# Designing a minibinder for a putative Gulosibacter dehydratase

The target is a putative pterin-4-alpha-carbinolamine dehydratase from Gulosibacter, and the binder is a 76-residue helical miniprotein.

Target sequence: MARISTEEAQRAVPNWRVGEDGLEVDLKAKDFREAFDFLTKIAELAEAQQHHPDFNVRYNRIWLRVMSHDIQGLSDRDIRFAQAAETVIEESGLERS

Starting binder: MSEKEREFLEKVDRILEEIAEQGSIEEMIELYQERKKELDREIKKFSPKEQIKLAWKAFKALFELIREWEEREKNQ

A model of the two together, with the target as the first chain:
């Protein structure tokens, strides 16, 4: 697992907020059911990659953050997760908020 | 599993039992959102890694409950 700079991460996932403590996105669904369905897909992705994001859902609002706690920073696993999650976001049609 | 984690998950289970008694998906979602405020406060007592683990466990349990409720509805 290789450490990734915030600059490199931002180039790899341009639609995410990038910081030393993670890759973040805030999303807005149409309603709770759409937010819930999205999170089930994220759960499947997390299991498939064996890498789980932090998340919160409040009604139709979703926050995700992925980072590598064992190195206290960003790794290629975080980039791989965020890129796959980006595809799910695009296919689901959720708005960025 | 620590005693603190067990207590948290037991609270999740009690909340899910409450949710299971609602008469519609809409009512289940509304009750979950209300009870989630308390869970969100309590989960902060854990380390970041534990928070992630517990949050996904709680979400998966809710997902299975809703799925089971929908299946029962279709069969009635």
């Amino acid at each position: 697992m290789a450490r990734i700079s915030t600059e490199e991460a931002q180039r790899a996932v341009p639609n995410w907020r990038v910081g030393e403590d993670g890759l973040e996105v805030d999303l807005k669904a149409k309603d709770f059911r759409e937010a819930f369905d999205f999170l089930t897909k994220i759960a499947e992705l997390a299991e498939a990659q064996q890498h789980h994001p932090d998340f919160n859902v409040r009604y139709n609002r979703i926050w995700l953050r992925v980072m590598s706690h064992d190195i206290q920073g960003l790794s290629d696993r975080d980039i791989r997760f965020a890129q796959a999650a980006e595809t799910v976001i695009e296919e689901s049609g959720l708005e960025r908020s | 599993m620590s005693e603190k984690e067990r207590e948290f998950l037991e609270k999740v289970d009690r909340i899910l039992e409450e949710i299971a008694e609602q008469g519609s998906i809409e009512e289940m979602i509304e009750l979950y959102q209300e009870r989630k405020k308390e869970l969100d406060r309590e989960i902060k007592k854990f380390s970041p890694k534990e928070q992630i683990k517990l949050a996904w466990k709680a979400f998966k349990a809710l997902f299975e409950l809703i799925r089971e409720w929908e299946e029962r509805e279709k069969n009635q």

The target's site spans a helical face (Phe32 to Glu47), a strand (Asp54 to Arg58) and loop residues His52, Pro53, Tyr59 and His69. The binder meets it with helices 2 and 3. All structures and binding effects here are computed, not measured.

Each design changes the running best, initially the starting binder, and is compared with it.

## Design 1

With Lys36Gln, Lys49Glu and Phe63Ile, predicted binding improves. On helix 2, Gln36 gives up lysine's hydrogen bond to target Asn56, while binder Asp40 gains a salt bridge to target Arg58, perhaps because a competing positive charge is gone. On helix 3, Glu49 still rests on target His69, and Ile63 on target Phe36 and Thr40. The changes cannot be credited separately, and all three carry forward.

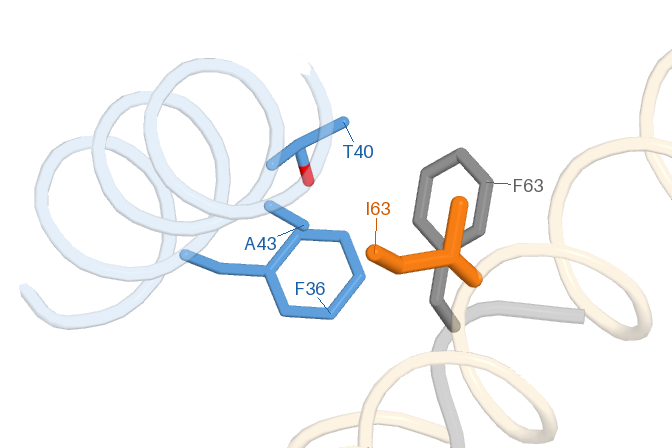
Phe63Ile beside target Phe36, Thr40 and Ala43, with the old side chain gray, the new one orange and target residues blue. Only one of the repeated predictions is pictured each time, with dashes for its possible hydrogen bonds; the discussion ignores those that don't recur across predictions.

## Design 2

Pro48Arg and Glu70Ser: modelled binding deteriorates. Arg48 pairs with target Asp54 but lies near the like charge of target Arg65. Ser70, short and neutral, loses the salt bridge to target Arg33. Either cost could outweigh the new pairing.

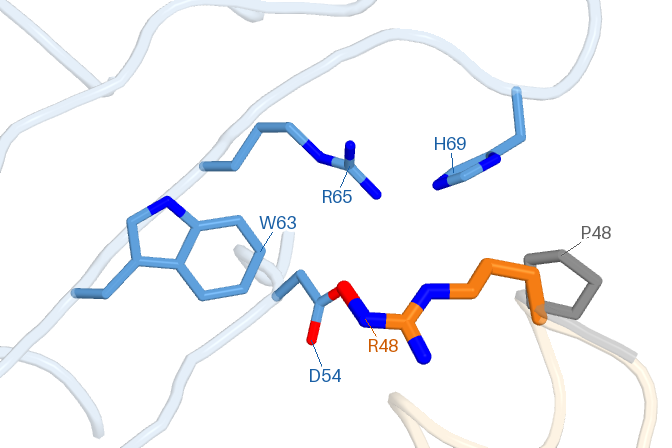
Pro48Arg near target Asp54, Arg65 and His69.

## Design 3

Ile52Met, Trp56Tyr and Ile63Met together greatly impair predicted binding. No reliable bound arrangement emerges. In the running best, Trp56 nestles among target Ile42, Ala43, His52, Pro53 and Phe55 and hydrogen-bonds to the Pro53 backbone. Tyrosine may not reproduce that fit, though the two methionines confound the comparison.

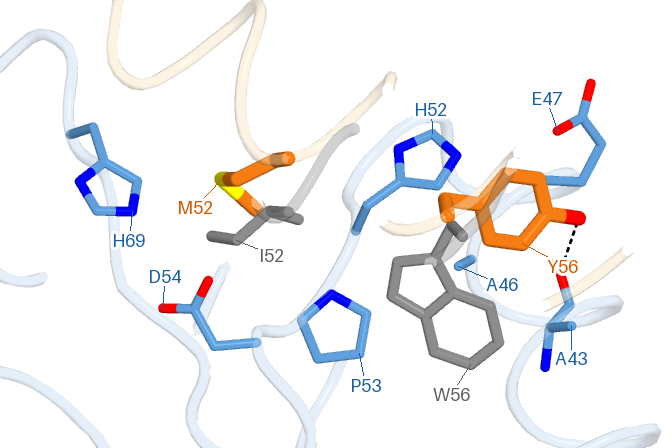
Trp56Tyr and Ile52Met near target Ala43, His52, Pro53 and Asp54.

## Design 4

Gln33Tyr and Gln36Tyr on the binder send predicted binding down. Tyr33 leaves target Phe32 and Tyr59 for Val57 and Arg58, and Tyr36 finds no lasting partner. Binder Asp40 loses its bridge, and binder Lys37 approaches the positive target Arg58. Two bulky rings may suit this strand poorly.

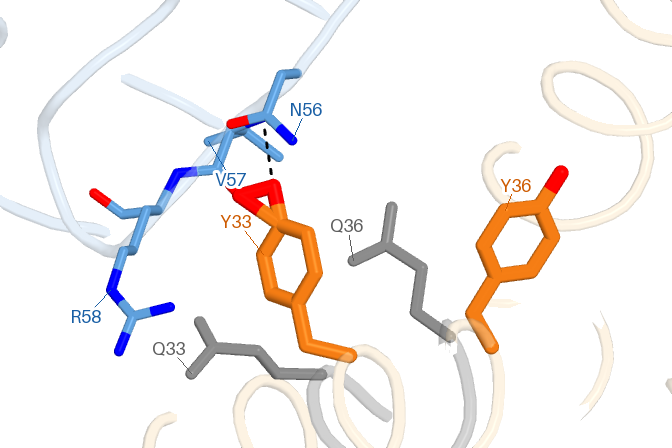
Gln33Tyr and Gln36Tyr by target Asn56, Val57 and Arg58, with the old binder overlaid on the new pose.

## Design 5

With Gln33Glu, Ala55Ile and Arg67Phe, binding would probably be severely compromised. Glu33 loses glutamine's contacts, while Ile55 still touches target Phe55. Phe67 trades a salt bridge with target Glu44 for packing on target Arg33 and Phe36. The binder shifts, and its bridges to target Arg58 and Glu47 break, so the added hydrophobic contact seems poor compensation.

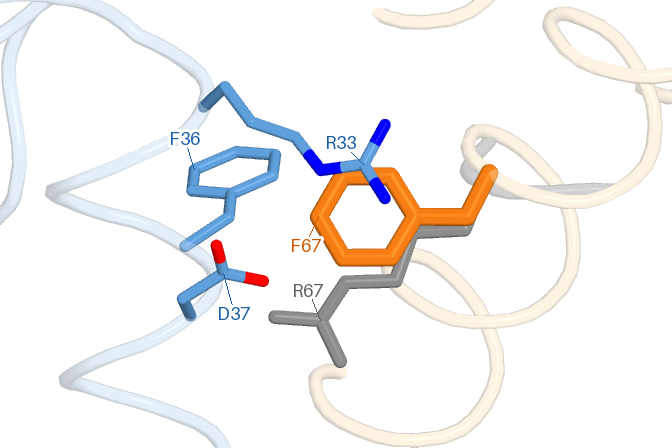
Arg67Phe by target Arg33, Phe36 and Asp37, with the old binder overlaid on the new pose.

## Design 6

Phe59Arg and Ile63Met: computed binding weakens. Binder Phe59 lies against target Phe36, Leu39 and Phe55, but arginine keeps only the last. Met63 retains isoleucine's partners, so the likelier cause is a charge replacing a ring on this hydrophobic patch.

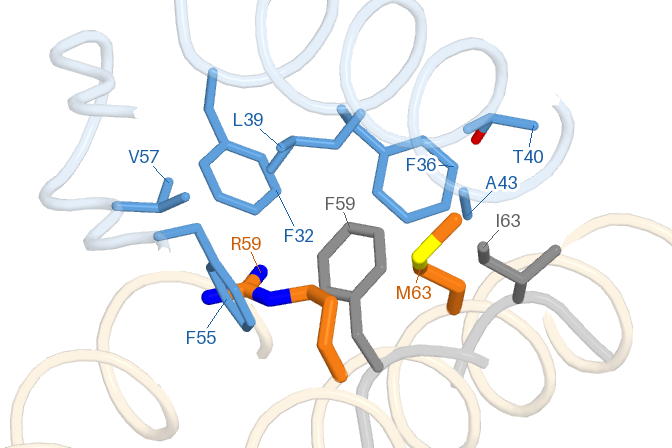
Phe59Arg and Ile63Met against target Phe36, Leu39, Thr40 and Phe55.

## Design 7

Glu49His leaves predicted binding about where it was. His49 loses the contact with target His69, and the bridge from binder Asp40 to target Arg58 also lapses. Neither appears essential here, and the running best stays.

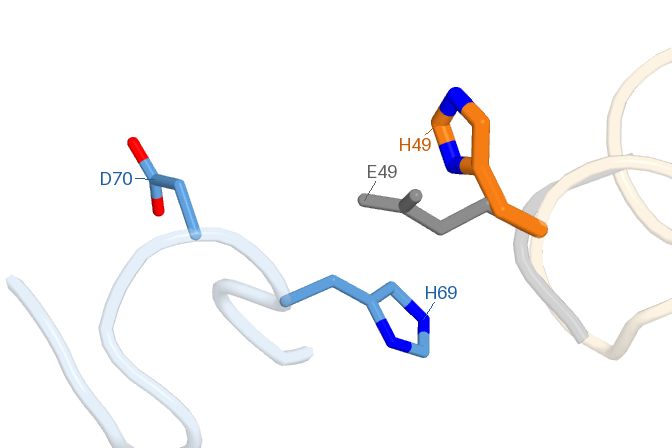
Glu49His near target His69 and Asp70.

## Design 8

Trp56Gly and Leu62Ile send expected binding sharply down. The complex can no longer be modelled with confidence. Glycine removes the entire ring system and its hydrogen bond, probably a greater loss than reshaping residue 62, which packs against target Phe36 in the running best.

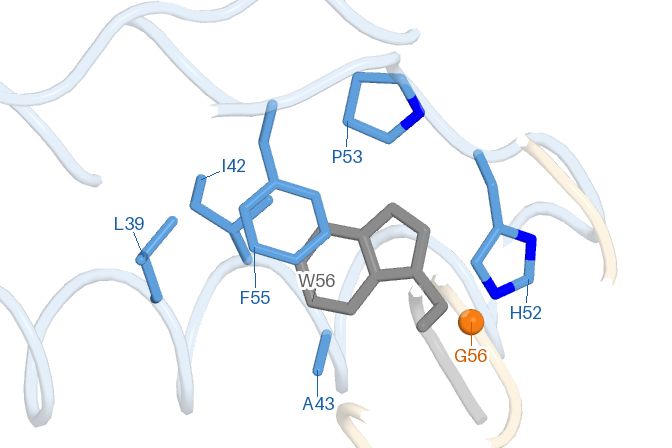
Trp56Gly by target Ile42, Ala43, Pro53 and Phe55, overlaid on the earlier design's pose.

## Design 9

With Gln33Met and Ile52Leu, predicted binding falls steeply. Met33 touches target Val57 instead of Phe32 and Tyr59. Leu52 keeps target His52 and Asp54 but exchanges His69 for Pro53. Binder Ala55 leaves target Phe55, and the bridges to target Arg58 and Glu47 disappear, suggesting that the disturbance spreads across both helices.

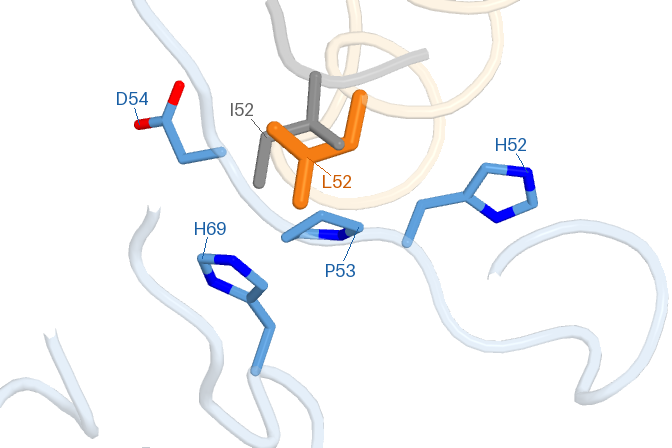
Ile52Leu against target His52, Pro53, Asp54 and His69.

## Design 10

Trp56Arg: modelled binding deteriorates drastically. No dependable pose remains. This lone change isolates the tryptophan, whose largely nonpolar pocket on the target presumably needs a broad, rigid ring rather than a flexible, charged chain.

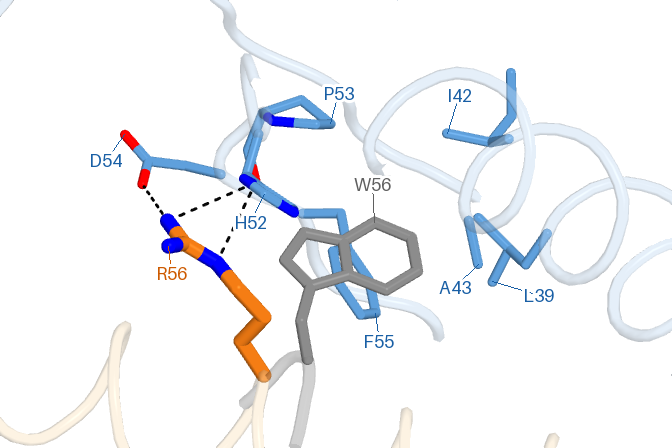
Trp56Arg among target Ile42, Ala43, His52, Pro53 and Phe55.

## Design 11

Ile52Leu alone hardly moves predicted binding, and it is not kept. Leucine again covers target His52, Pro53 and Asp54. The bridges to target Arg58 and Glu47 vanish, perhaps offset by new helix 2 packing on target Phe32 and Phe36. The large drop in design 9 therefore points to Gln33Met, alone or in combination.

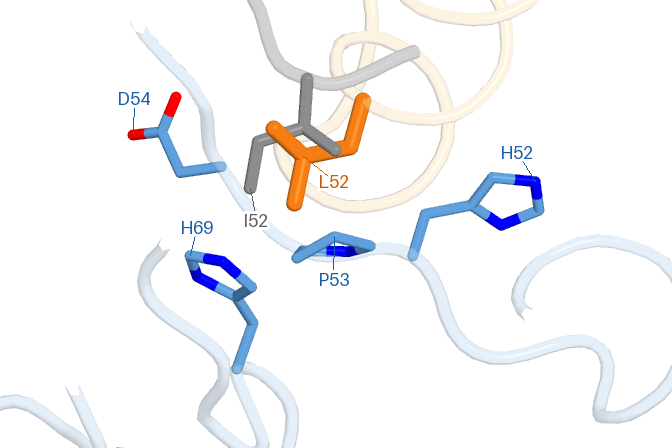
Ile52Leu beside target His52, Pro53, Asp54 and His69.

## Design 12

Ile29Met and Lys60Pro on the binder take predicted binding far down. Met29 moves from target Phe32 to Tyr59. Pro60 loses lysine's salt bridge to target Glu47 and hydrogen bond to target His52. Proline also lacks a backbone NH, so it may distort helix 3 amid the interface.

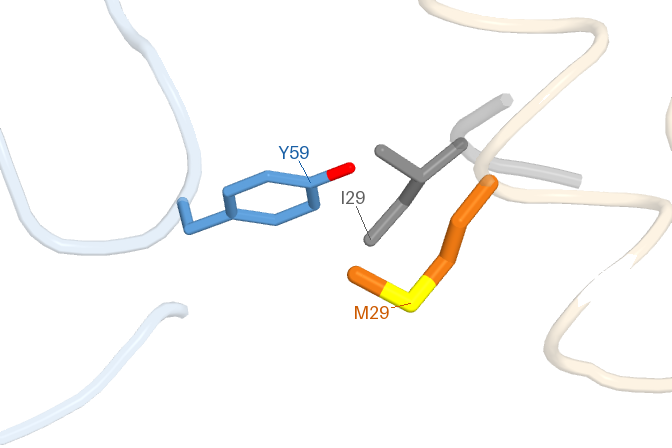
Ile29Met by target Tyr59, with the old binder overlaid on the new pose.

## Design 13

With Ile25Leu and Glu49Lys, binding would probably be improved. Leu25 only grazes target Arg33, as isoleucine did, and the restored Lys49 has no stable target partner, whereas glutamate touched target His69. These contacts do not explain the gain. Both changes enter the running best.

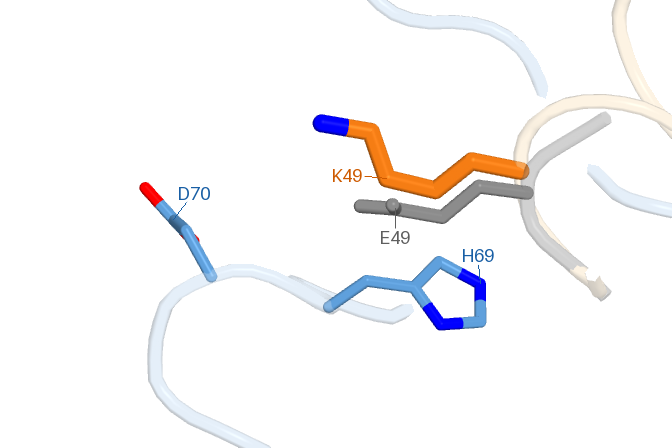
Glu49Lys near target His69 and Asp70.

## Design 14

Lys49Glu and Phe59Met: predicted binding declines. Glu49 regains target His69, and Met59 keeps the ring's three hydrophobic partners, though perhaps less snugly. Binder Gln36 loses a hydrogen bond to the backbone of target Val57, and binder Asp40 loses its bridge. Since this also undoes part of design 13, methionine cannot take the blame alone.

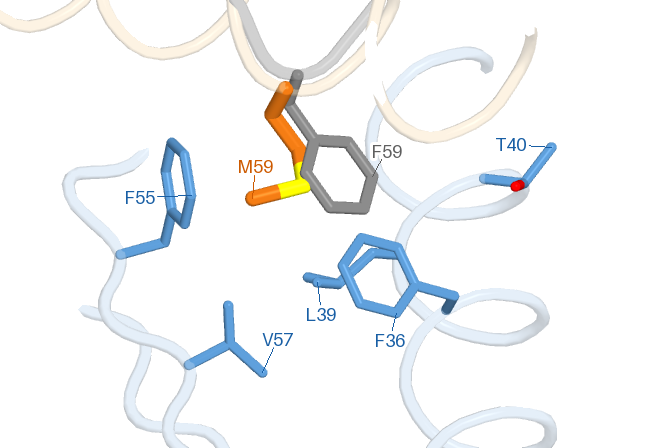
Phe59Met against target Phe36, Leu39 and Phe55.

## Design 15

Asp40Leu and Pro48Leu together impair computed binding. Leu48 makes fuller contact with target His69 than proline does, but Leu40 gives up the salt bridge to target Arg58 and merely brushes target Asn56. Nonpolar side chains may suit these polar margins poorly.

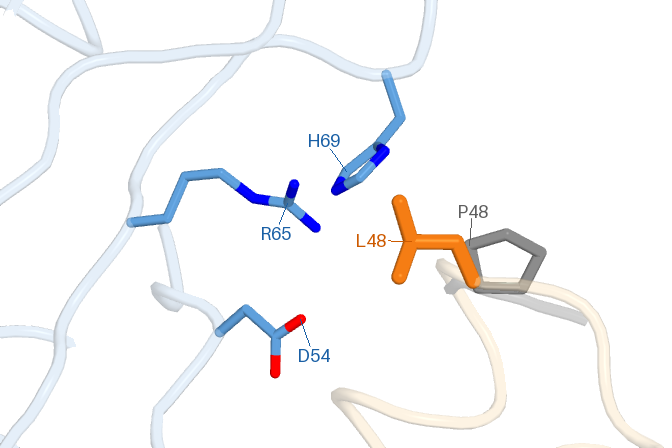
Pro48Leu near target Asp54, Arg65 and His69.

## Design 16

Trp56Val on the binder takes expected binding steeply down. The binder has no convincing placement. Valine is hydrophobic, but probably too small to span the target pocket, and its side chain cannot hydrogen-bond to target Pro53.

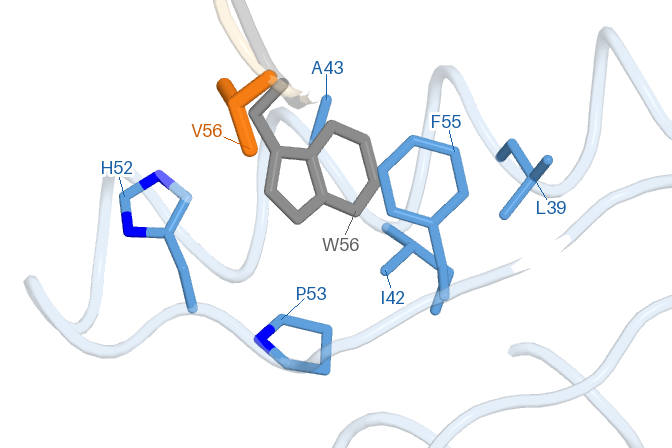
Trp56Val by target Ile42, Ala43, Pro53 and Phe55, overlaid on the earlier design's pose.

## Design 17

With Asp40Asn, Trp56Phe and Glu70Gln, predicted binding is badly compromised. The pose is again uncertain. The amides remove the charges that pair with target Arg58 and Arg33, while phenylalanine lacks tryptophan's second ring and NH. Every other Trp56 replacement behaves similarly, making it the main suspect, though it is not isolated here.

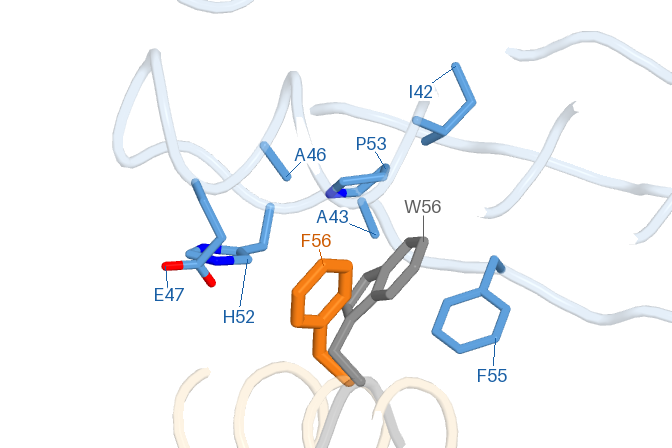
Trp56Phe among target Ile42, Ala43, His52, Pro53 and Phe55.

## Design 18

Ala55Lys: modelled binding improves. Alanine touches only target Phe55. Lysine keeps that packing and adds a salt bridge to target Asp54, plus hydrogen bonds to target Asn56 and the Phe55 backbone. Its long hydrocarbon stem and charged tip seem well matched to this strand, and the change is kept.

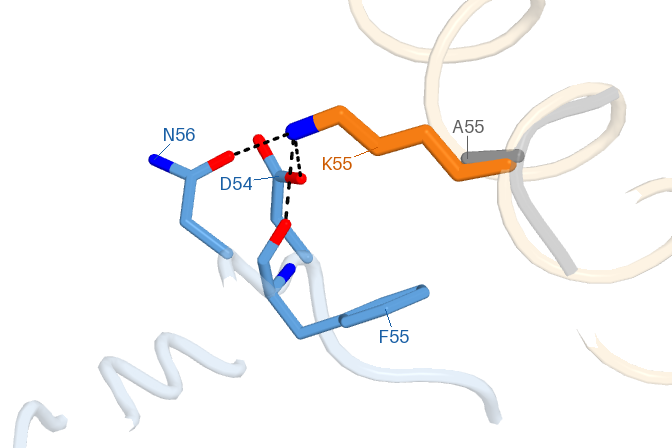
Ala55Lys against target Asp54, Phe55 and Asn56.

## The overall best design

Design 18 is the overall best, with a confidently modelled interface and predicted binding far better than the start. Its net changes are Ile25Leu, Lys36Gln, Ala55Lys and Phe63Ile.

Final binder: MSEKEREFLEKVDRILEEIAEQGSLEEMIELYQERQKELDREIKKFSPKEQIKLKWKAFKALIELIREWEEREKNQ

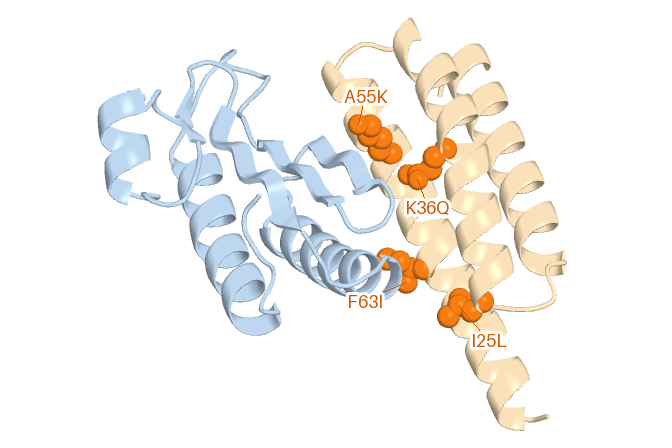
The final complex, with the target pale blue, the binder pale orange and side chains that differ from the start as orange spheres.

## What this target wants

Above all, the predictions favor tryptophan at binder position 56, filling the pocket by target Pro53 and hydrogen-bonding to its backbone. They also favor hydrophobic cover around it: binder Phe59, Leu62, Ile63 and Ile66 over target Phe36, and binder Ile29 and Tyr32 on target Phe32. Binder position 52 accepts isoleucine or leucine.

At the rim, the favored design has complementary charges, with binder Lys55 facing target Asp54, Lys60 facing Glu47, Asp40 facing Arg58 and Glu70 facing Arg33. Only Lys55 is supported by a single change, and the Asp40 and Lys60 bridges can lapse without a net predicted cost. Binder Gln33 and Gln36 meet target Tyr59 and the Val57 backbone, respectively.

The predictions argue most strongly against replacing binder Trp56. Less directly, from combined changes, they disfavor replacing binder Gln33, Pro48 or Phe59, or putting proline at position 60 in the middle of helix 3.